The target was a T9SS type A sorting domain-containing protein from Verrucomicrobiota, possibly a single domain of it: MKHSLLKTLAILILAGSSIGTAAAEGPLPFEVKVGDQAATHKAGEPFAQIEKPVAADAGISIGNKAEMTIINVHKTAADGVTPDQSAQTAIIILQGTNAGKLDQTMDKQKLSPGKYLLSISSGENTATIKFEVK

The starting binder was a helical miniprotein of 89 residues: MDLEEIIKSKKFKKKIKKLEKEVLKLLKSKSKRKRKIVRIIVRNFAKNPKAAWNLYNILNALKFLLKNKKGELVEKLLEKVAKIIKKEQ

Predicted complex (target, then binder):
């Protein structure tokens, strides 16, 4: 397993191609719900969003089933899009499930009121959602 | 300001570099293979500006997993990224 991982990466580098995952901007590749709200993406905006503030323990539901889903929760400046570089990012890992809660962070961080970005990596797709905690 | 402007900025590129350094430090000398893999990932993802947001989130997740001694999840995350890189060739 480990040799296969390194071998795969070495082959890609020798081919000289620039390798990267597409940005999470644009239409959602899977449904995302936070609390009782579905995230919506308006044309011309970089991120989808949850319209109304949610509770700090709100549920998260992903319309994509993957063995592992990684969720980064970034607190933002007042603009709702600039990650606050002085704030810690919370991490939520979903293993074998497509549902969880905002308070299920790995370091047991409780989200304070404020504006956030929810960056979701599930399967081969990513999504970024603007939301606010009340 | 949009995400494309943020991820192309010198400030964000410095943040990724700092995060890479933190991850490499957390892996320590006994994880030479994992450190090499992380360097390869950063170099390949950083060539594509549109992938910089995903690279940042991957490195951030690695940092938290390492700080919380979740070695099994670190392995799974590295495997996931390798599959993504292979599929994008």
């Amino acid at each position: 397993m480990k040799h296969s991982l390194l071998k795969t990466l070495a082959i890609l580098i020798l081919a000289g191609s620039s390798i990267g995952t597409a940005a999470a901007e644009g239409p959602l590749p899977f449904e995302v719900k936070v609390g009782d709200q579905a995230a919506t993406h308006k044309a011309g905006e970089p991120f989808a969003q949850i319209e109304k503030p949610v509770a700090a323990d709100a549920g998260i539901s992903i319309g994509n089933k993957a063995e592992m889903t990684i969720i980064n929760v970034h607190k933002t400046a007042a603009d709702g899009v600039t990650p606050d570089q002085s704030a810690q990012t919370a991490i939520i890992i979903l293993q074998g499930t497509n549902a969880g809660k905002l308070d299920q962070t790995m370091d047991k961080q409780k989200l304070s009121p404020g504006k956030y970005l929810l960056s979701i990596s599930s399967g081969e797709n990513t999504a970024t959602i603007k939301f606010e905690v009340k | 300001m949009d995400l494309e402007e943020i991820i192309k900025s010198k400030k964000f590129k410095k943040k990724i570099k700092k995060l890479e350094k933190e991850v490499l430090k957390l892996l320590k000398s006994k994880s030479k293979r994992k450190r090499k893999i992380v360097r390869i990932i950063v170099r390949n993802f950083a060539k594509n500006p549109k992938a910089a947001w995903n690279l940042y989130n991957i490195l951030n997740a690695l940092k938290f997993l390492l700080k919380n001694k979740k070695g099994e999840l670190v392995e799974k995350l590295l495997e996931k990224v390798a599959k993504i890189i292979k599929k994008e060739q």

The site combined the target's leucine-rich N-terminal helix, a face of strands bearing both greasy residues (M68, I70, I91, L117) and polar ones (N72, H74, S119, T128), and the surrounding loops. Binder helix 4 lay across the strands, helix 3 met the target's helix, and helix 5 touched both.

All structures and outcomes here were predicted by a model, and real binding may differ. Each variant was compared with the baseline, the best design up to that point, and every swap refers to a binder residue.

## Variant 1: K11I+K50R

This pair was predicted to impair binding. K11 in helix 2 had rested on target Q85, while the loop residue K50 had only grazed target T21, A22 and A23. The variant had no reliable placement, so neither swap could be singled out, and both were dropped.

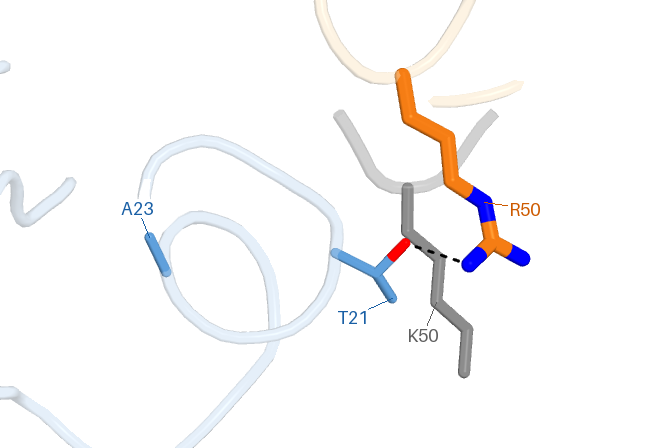
K50R near target T21 and A23, with the old side chain gray, the new one orange and target residues blue. The close-ups each come from a single predicted structure, whose polar contacts are dashed; the text goes by what most predictions agree on, which may be fewer bonds.

## Variant 2: N68Y+K80M

The modelled interface improved with N68Y+K80M. In helix 4, N68 had hardly reached target M106, whereas tyrosine lay against both M106 and D107. In helix 5, methionine gave up the hydrogen bond from K80 to the target's S121 backbone but packed against target I70, S121 and G123. Broader packing at either position could explain the gain. The pair entered the baseline.

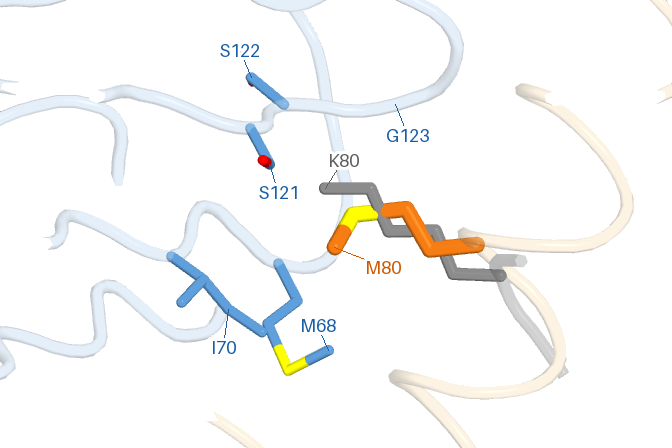
K80M with target M68, I70 and S121 to G123.

## Variant 3: Y56I

Y56I made the modelled interaction much weaker. The tyrosine in helix 4 had packed against target H74, and with isoleucine no dependable pose emerged. A shorter, branched side chain probably could not replace the broad surface that an aromatic ring offers a histidine. Y56 stayed.

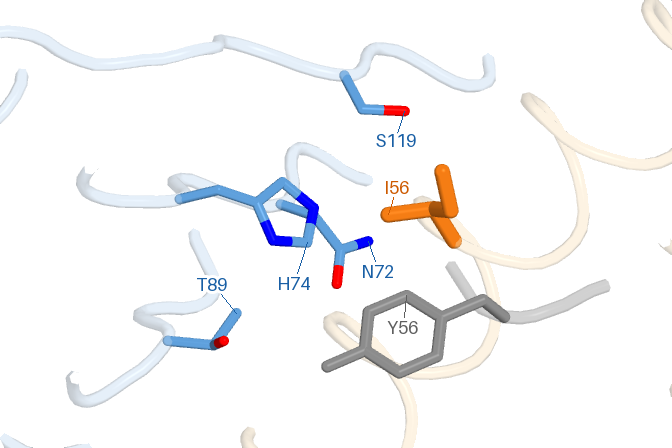
Y56I, laid onto the earlier pose, with target N72, H74, T89 and S119.

## Variant 4: E88F

Predicted binding was essentially unchanged by E88F. Near the end of helix 5, glutamate had touched target I19, and phenylalanine touched I19 and G20. Extra nonpolar surface against this loop apparently offered little, and the swap was not kept.

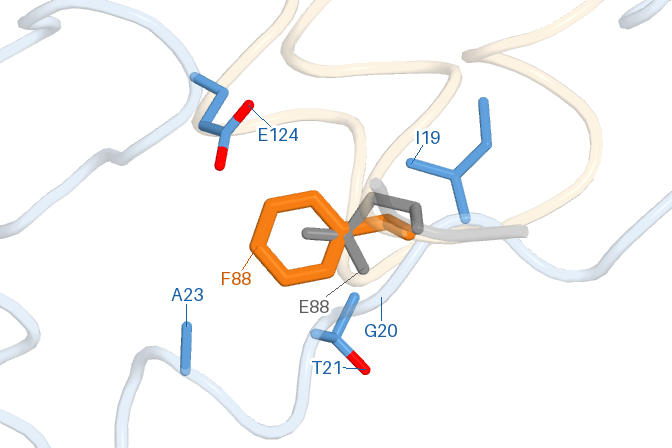
E88F with target I19, G20, T21, A23 and E124.

## Variant 5: Y56T+A61N+M80V

With these swaps the modelled interface deteriorated sharply. Y56 had lain against target H74, A61 against I70, and M80 against I70, S121 and G123. The variant could not be placed with confidence and was discarded. Losing the ring at 56 may have been enough, given Y56I, but the other swaps could also have contributed.

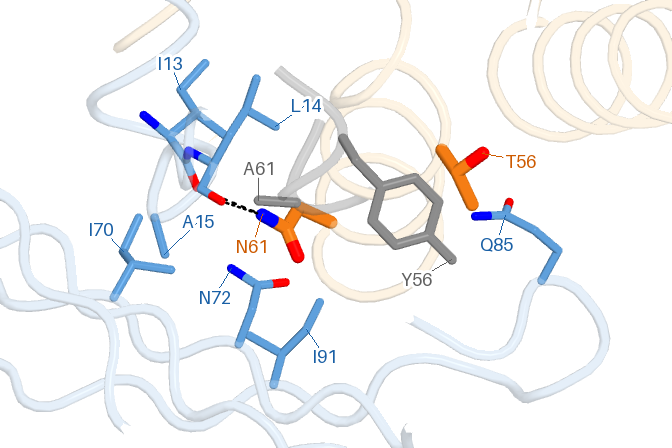
A61N and Y56T with target residues including I70, N72, Q85 and I91.

## Variant 6: K15Y

K15Y was predicted to impair binding severely. The lysine in helix 2 had packed against target Q85 and hydrogen-bonded to its backbone. Tyrosine left the pose uncertain, perhaps because a rigid ring fitted poorly beside that loop, although the contacts did not establish a cause. Lysine was retained.

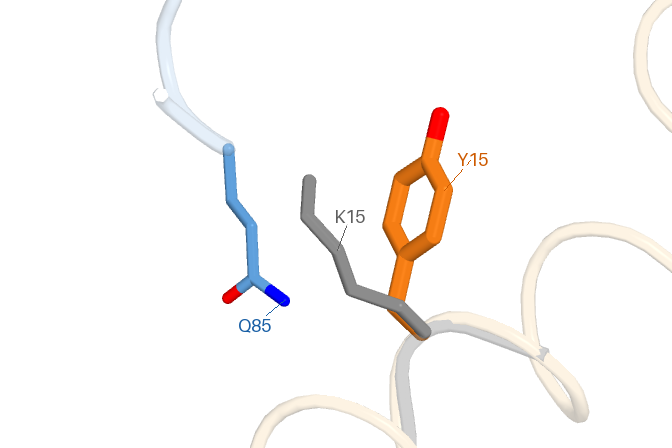
K15Y, laid onto the earlier pose, beside target Q85.

## Variant 7: M80Q

The modelled interaction grew stronger with M80Q. Glutamine gave up methionine's contact with target I70 but hydrogen-bonded to the S121 side chain and the backbones of S121 and G123. A neutral amide of similar length, able to donate and accept hydrogen bonds, seemed well matched to this polar turn. Elsewhere, binder I37 gained contact with target T8 and L12, and binder N48 bonded to the target's G20 backbone. Q80 joined the baseline.

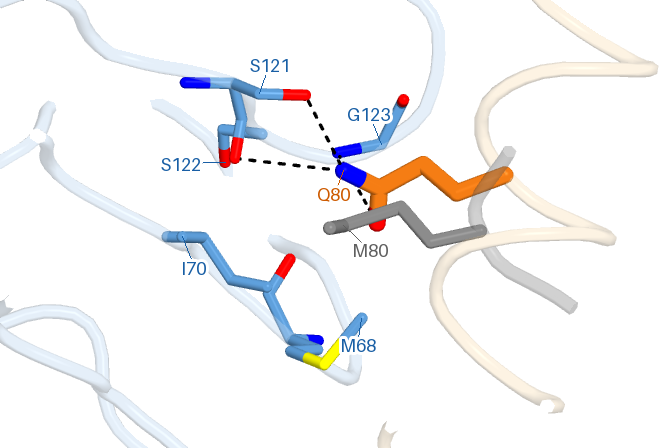
M80Q with target M68, I70 and S121 to G123.

## Variant 8: E75D

E75D left the modelled interface about as good as before. The shorter acid in helix 5 still touched target L5 but lost glutamate's hydrogen bond to target S4, suggesting that this bond was dispensable. The baseline kept E75.

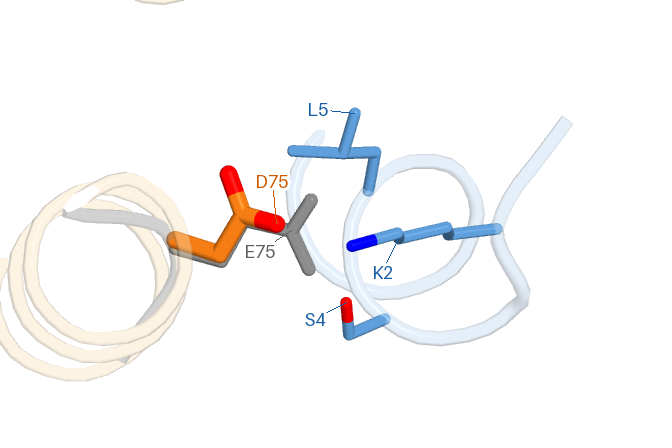
E75D with target K2, S4 and L5.

## Variant 9: K47F

The modelled interface deteriorated with K47F. The lysine in helix 3 had donated a hydrogen bond to the backbone of target S17, which phenylalanine cannot do, and the ring found no lasting partner. Binder I40 and N44 gained target I13, but K34, K36 and I37 lost contacts along the target's helix. The lysine may have helped position that segment, and it stayed.

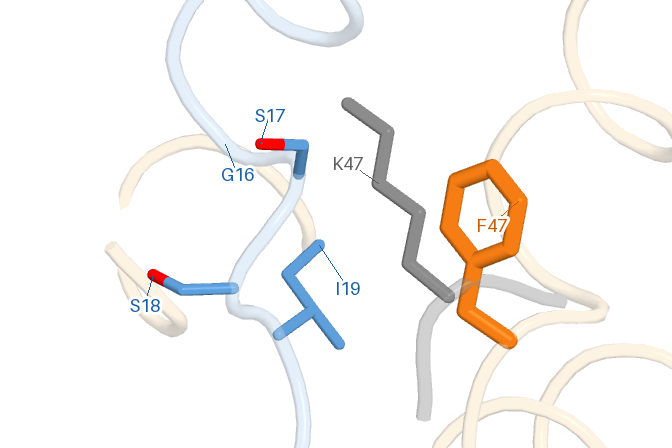
K47F with target G16, S17, S18 and I19.

## Variant 10: E88N

E88N made no appreciable difference to predicted binding. In this baseline, glutamate lay along target I19, T21 and A22, with hydrogen bonds to the G20 and T21 backbones. Asparagine kept only the A22 contact. As with E88F, the position appeared tolerant, and the swap was set aside.

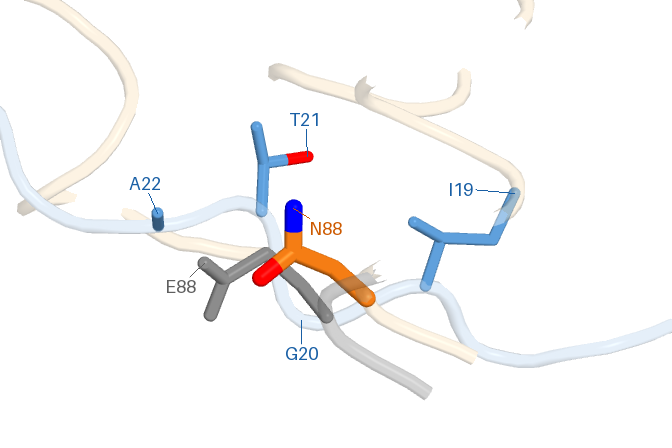
E88N with target I19, G20, T21 and A22.

## Variant 11: K15E+L26K

The modelled interaction held steady under these helix 2 swaps. Glutamate barely reached target Q85, against which lysine had packed, and position 26 had no persistent target contact in either form. Close contact from position 15 therefore seemed unnecessary. Neither swap was adopted.

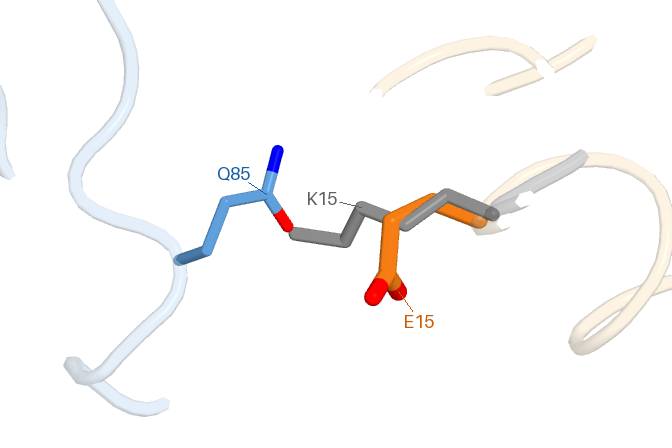
K15E beside target Q85.

## Variant 12: I40W+A61V

A large loss of predicted binding followed I40W+A61V. I40 in helix 3 had packed against target L12, but tryptophan made no stable contact. Valine in helix 4 kept alanine's contact with target I70 and added I91. The pose shifted, however, and binder R33, K34 and K36 lost contacts with target L6, L5 and L9, respectively. Added bulk at either position may have disturbed the fit, and both swaps were rejected.

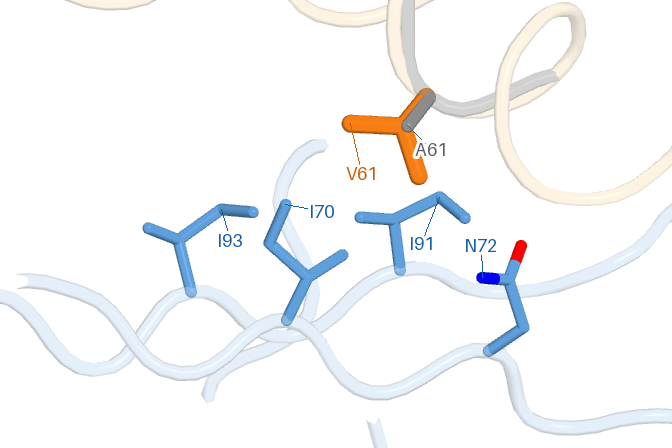
A61V, with the old binder laid onto the new pose, among target I70, N72, I91 and I93.

## Variant 13: A51G+A61S+F64I

Together, these helix 4 swaps were predicted to improve binding. Glycine lost alanine's contact with target A22 and only brushed T21. Serine traded packing on target I70 for a hydrogen bond to N72, while isoleucine preserved phenylalanine's contact with target I91. Binder L65 also gained target I91, and binder K70 gained M106. A small hydroxyl beside an asparagine was a plausible benefit, but no swap was tested alone. All were carried forward.

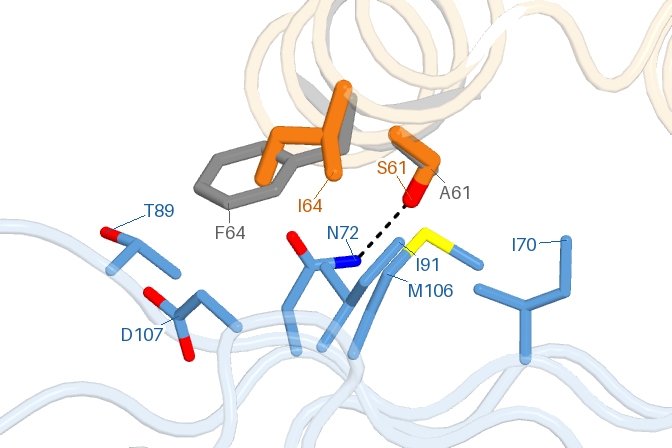
F64I and A61S with target I70, N72, T89, I91, M106 and D107.

## Variant 14: K34M+K50W+W53N

This combination greatly weakened the modelled interaction. K34 had touched target L5, and K50 had skimmed the target's T21 to A23 loop. W53 in helix 4 had packed against target H74, P83 and L117 and hydrogen-bonded to T128. No trustworthy pose remained. Removing that large ring was the likeliest cause, though the accompanying swaps prevented a firm assignment. The baseline stood.

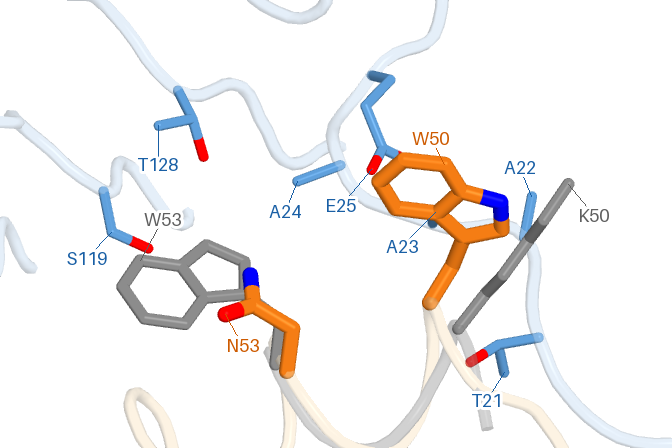
W53N and K50W, laid onto the earlier pose, with target T21 to E25, S119 and T128.

## Variant 15: W53Y

W53Y was predicted to impair binding. Tyrosine kept target L117 and reached F47, but lost the packing on H74 and P83 and the hydrogen bond to T128. An aromatic ring alone seemed insufficient: tryptophan's indole offered both a wider surface and a suitably placed NH donor. W53 remained.

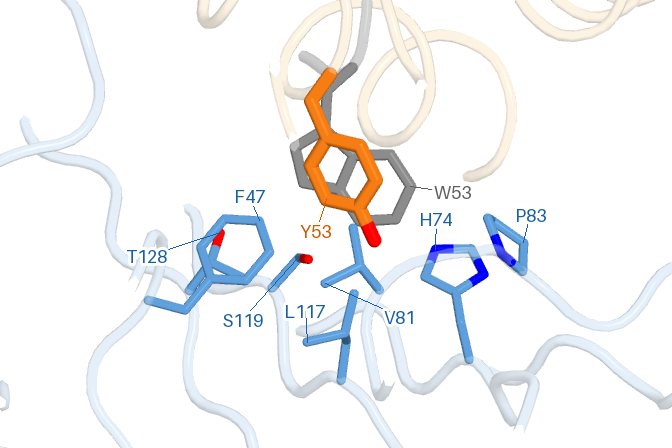
W53Y with target F47, H74, V81, P83, L117, S119 and T128.

## Variant 16: L3F

With L3F the modelled interface improved. Leucine in helix 1 had touched target F47, and phenylalanine kept that contact while extending to V81. The larger ring probably covered this nonpolar patch more fully, and it became part of the baseline.

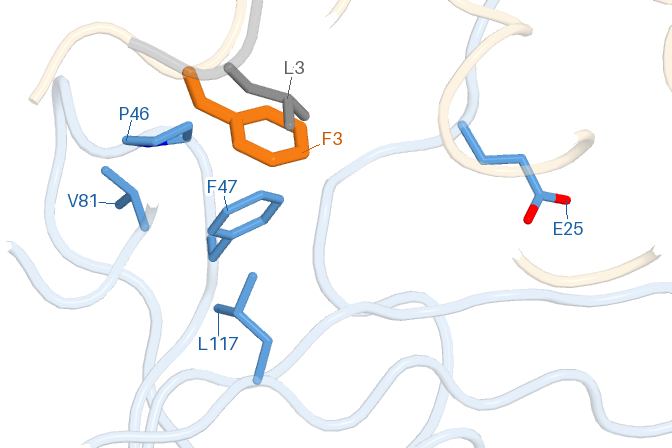
L3F with target E25, P46, F47, V81 and L117.

## Variant 17: R33K

Predicted binding stayed about level after R33K. Arginine in helix 3 had lain across target L5, L6 and L9, whereas lysine only grazed L5 and L6. That packing apparently contributed little, and the swap was not taken up.

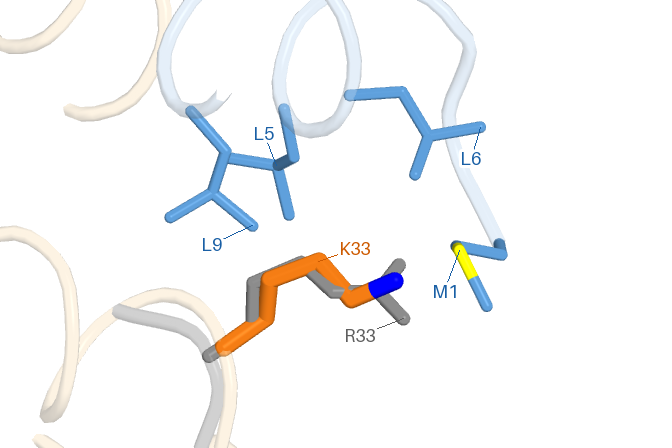
R33K with target M1, L5, L6 and L9.

## Variant 18: K15E

On its own, K15E had little effect on the modelled interaction. Lysine's packing on target Q85 again dwindled to a faint touch. Since charge reversal was tolerated, the earlier cost of tyrosine more likely reflected the ring than the missing positive charge. The baseline was unchanged.

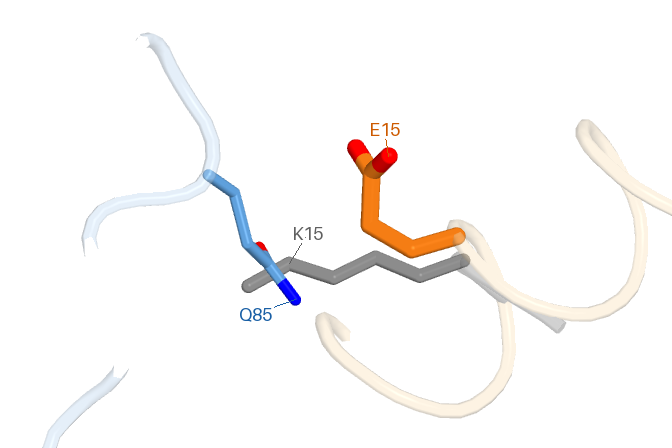
K15E next to target Q85.

## The final design and the target's preferences

The best design was variant 16, which differed from the start by L3F+A51G+A61S+F64I+N68Y+K80Q: MDFEEIIKSKKFKKKIKKLEKEVLKLLKSKSKRKRKIVRIIVRNFAKNPKGAWNLYNILNSLKILLKYKKGELVEKLLEQVAKIIKKEQ

Its modelled interface was far better than the starting one and was predicted with confidence.

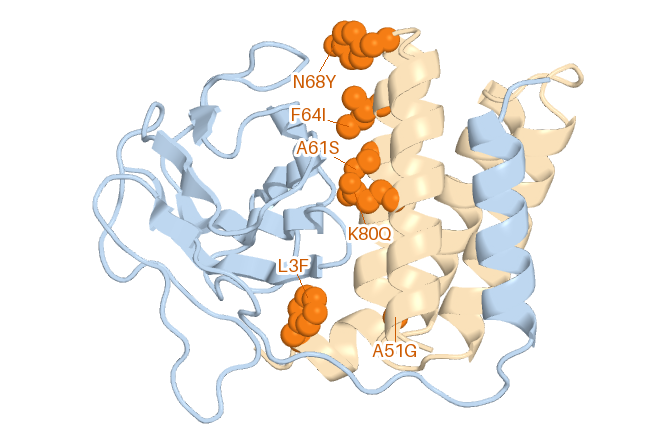
The final complex, with the target pale blue, the binder pale orange and side chains that differ from the start as orange spheres.

The predictions favored a binder anchored by helix 4, with tryptophan at 53 against target H74, P83 and L117, and tyrosine at 56 against H74. Beside them, binder N57, N60 and S61 supplied hydrogen bonds around target N72, while I64, L65 and Y68 covered target I91 and M106. Of these, S61, I64 and Y68 were supported only in combination with other swaps. Single swaps favored phenylalanine at 3 for target F47 and V81, and glutamine at 80 for the target's S121 to G123 turn. Binder I37, I40 and I41 provided aliphatic packing on target L12.

Binder positions 33, 75 and 88 tolerated the replacements tried, and 15 accepted either charge. The predictions argued against smaller side chains at 53 or 56, tyrosine at 15, phenylalanine in place of the lysine at 47, and added bulk at 40 and 61 together.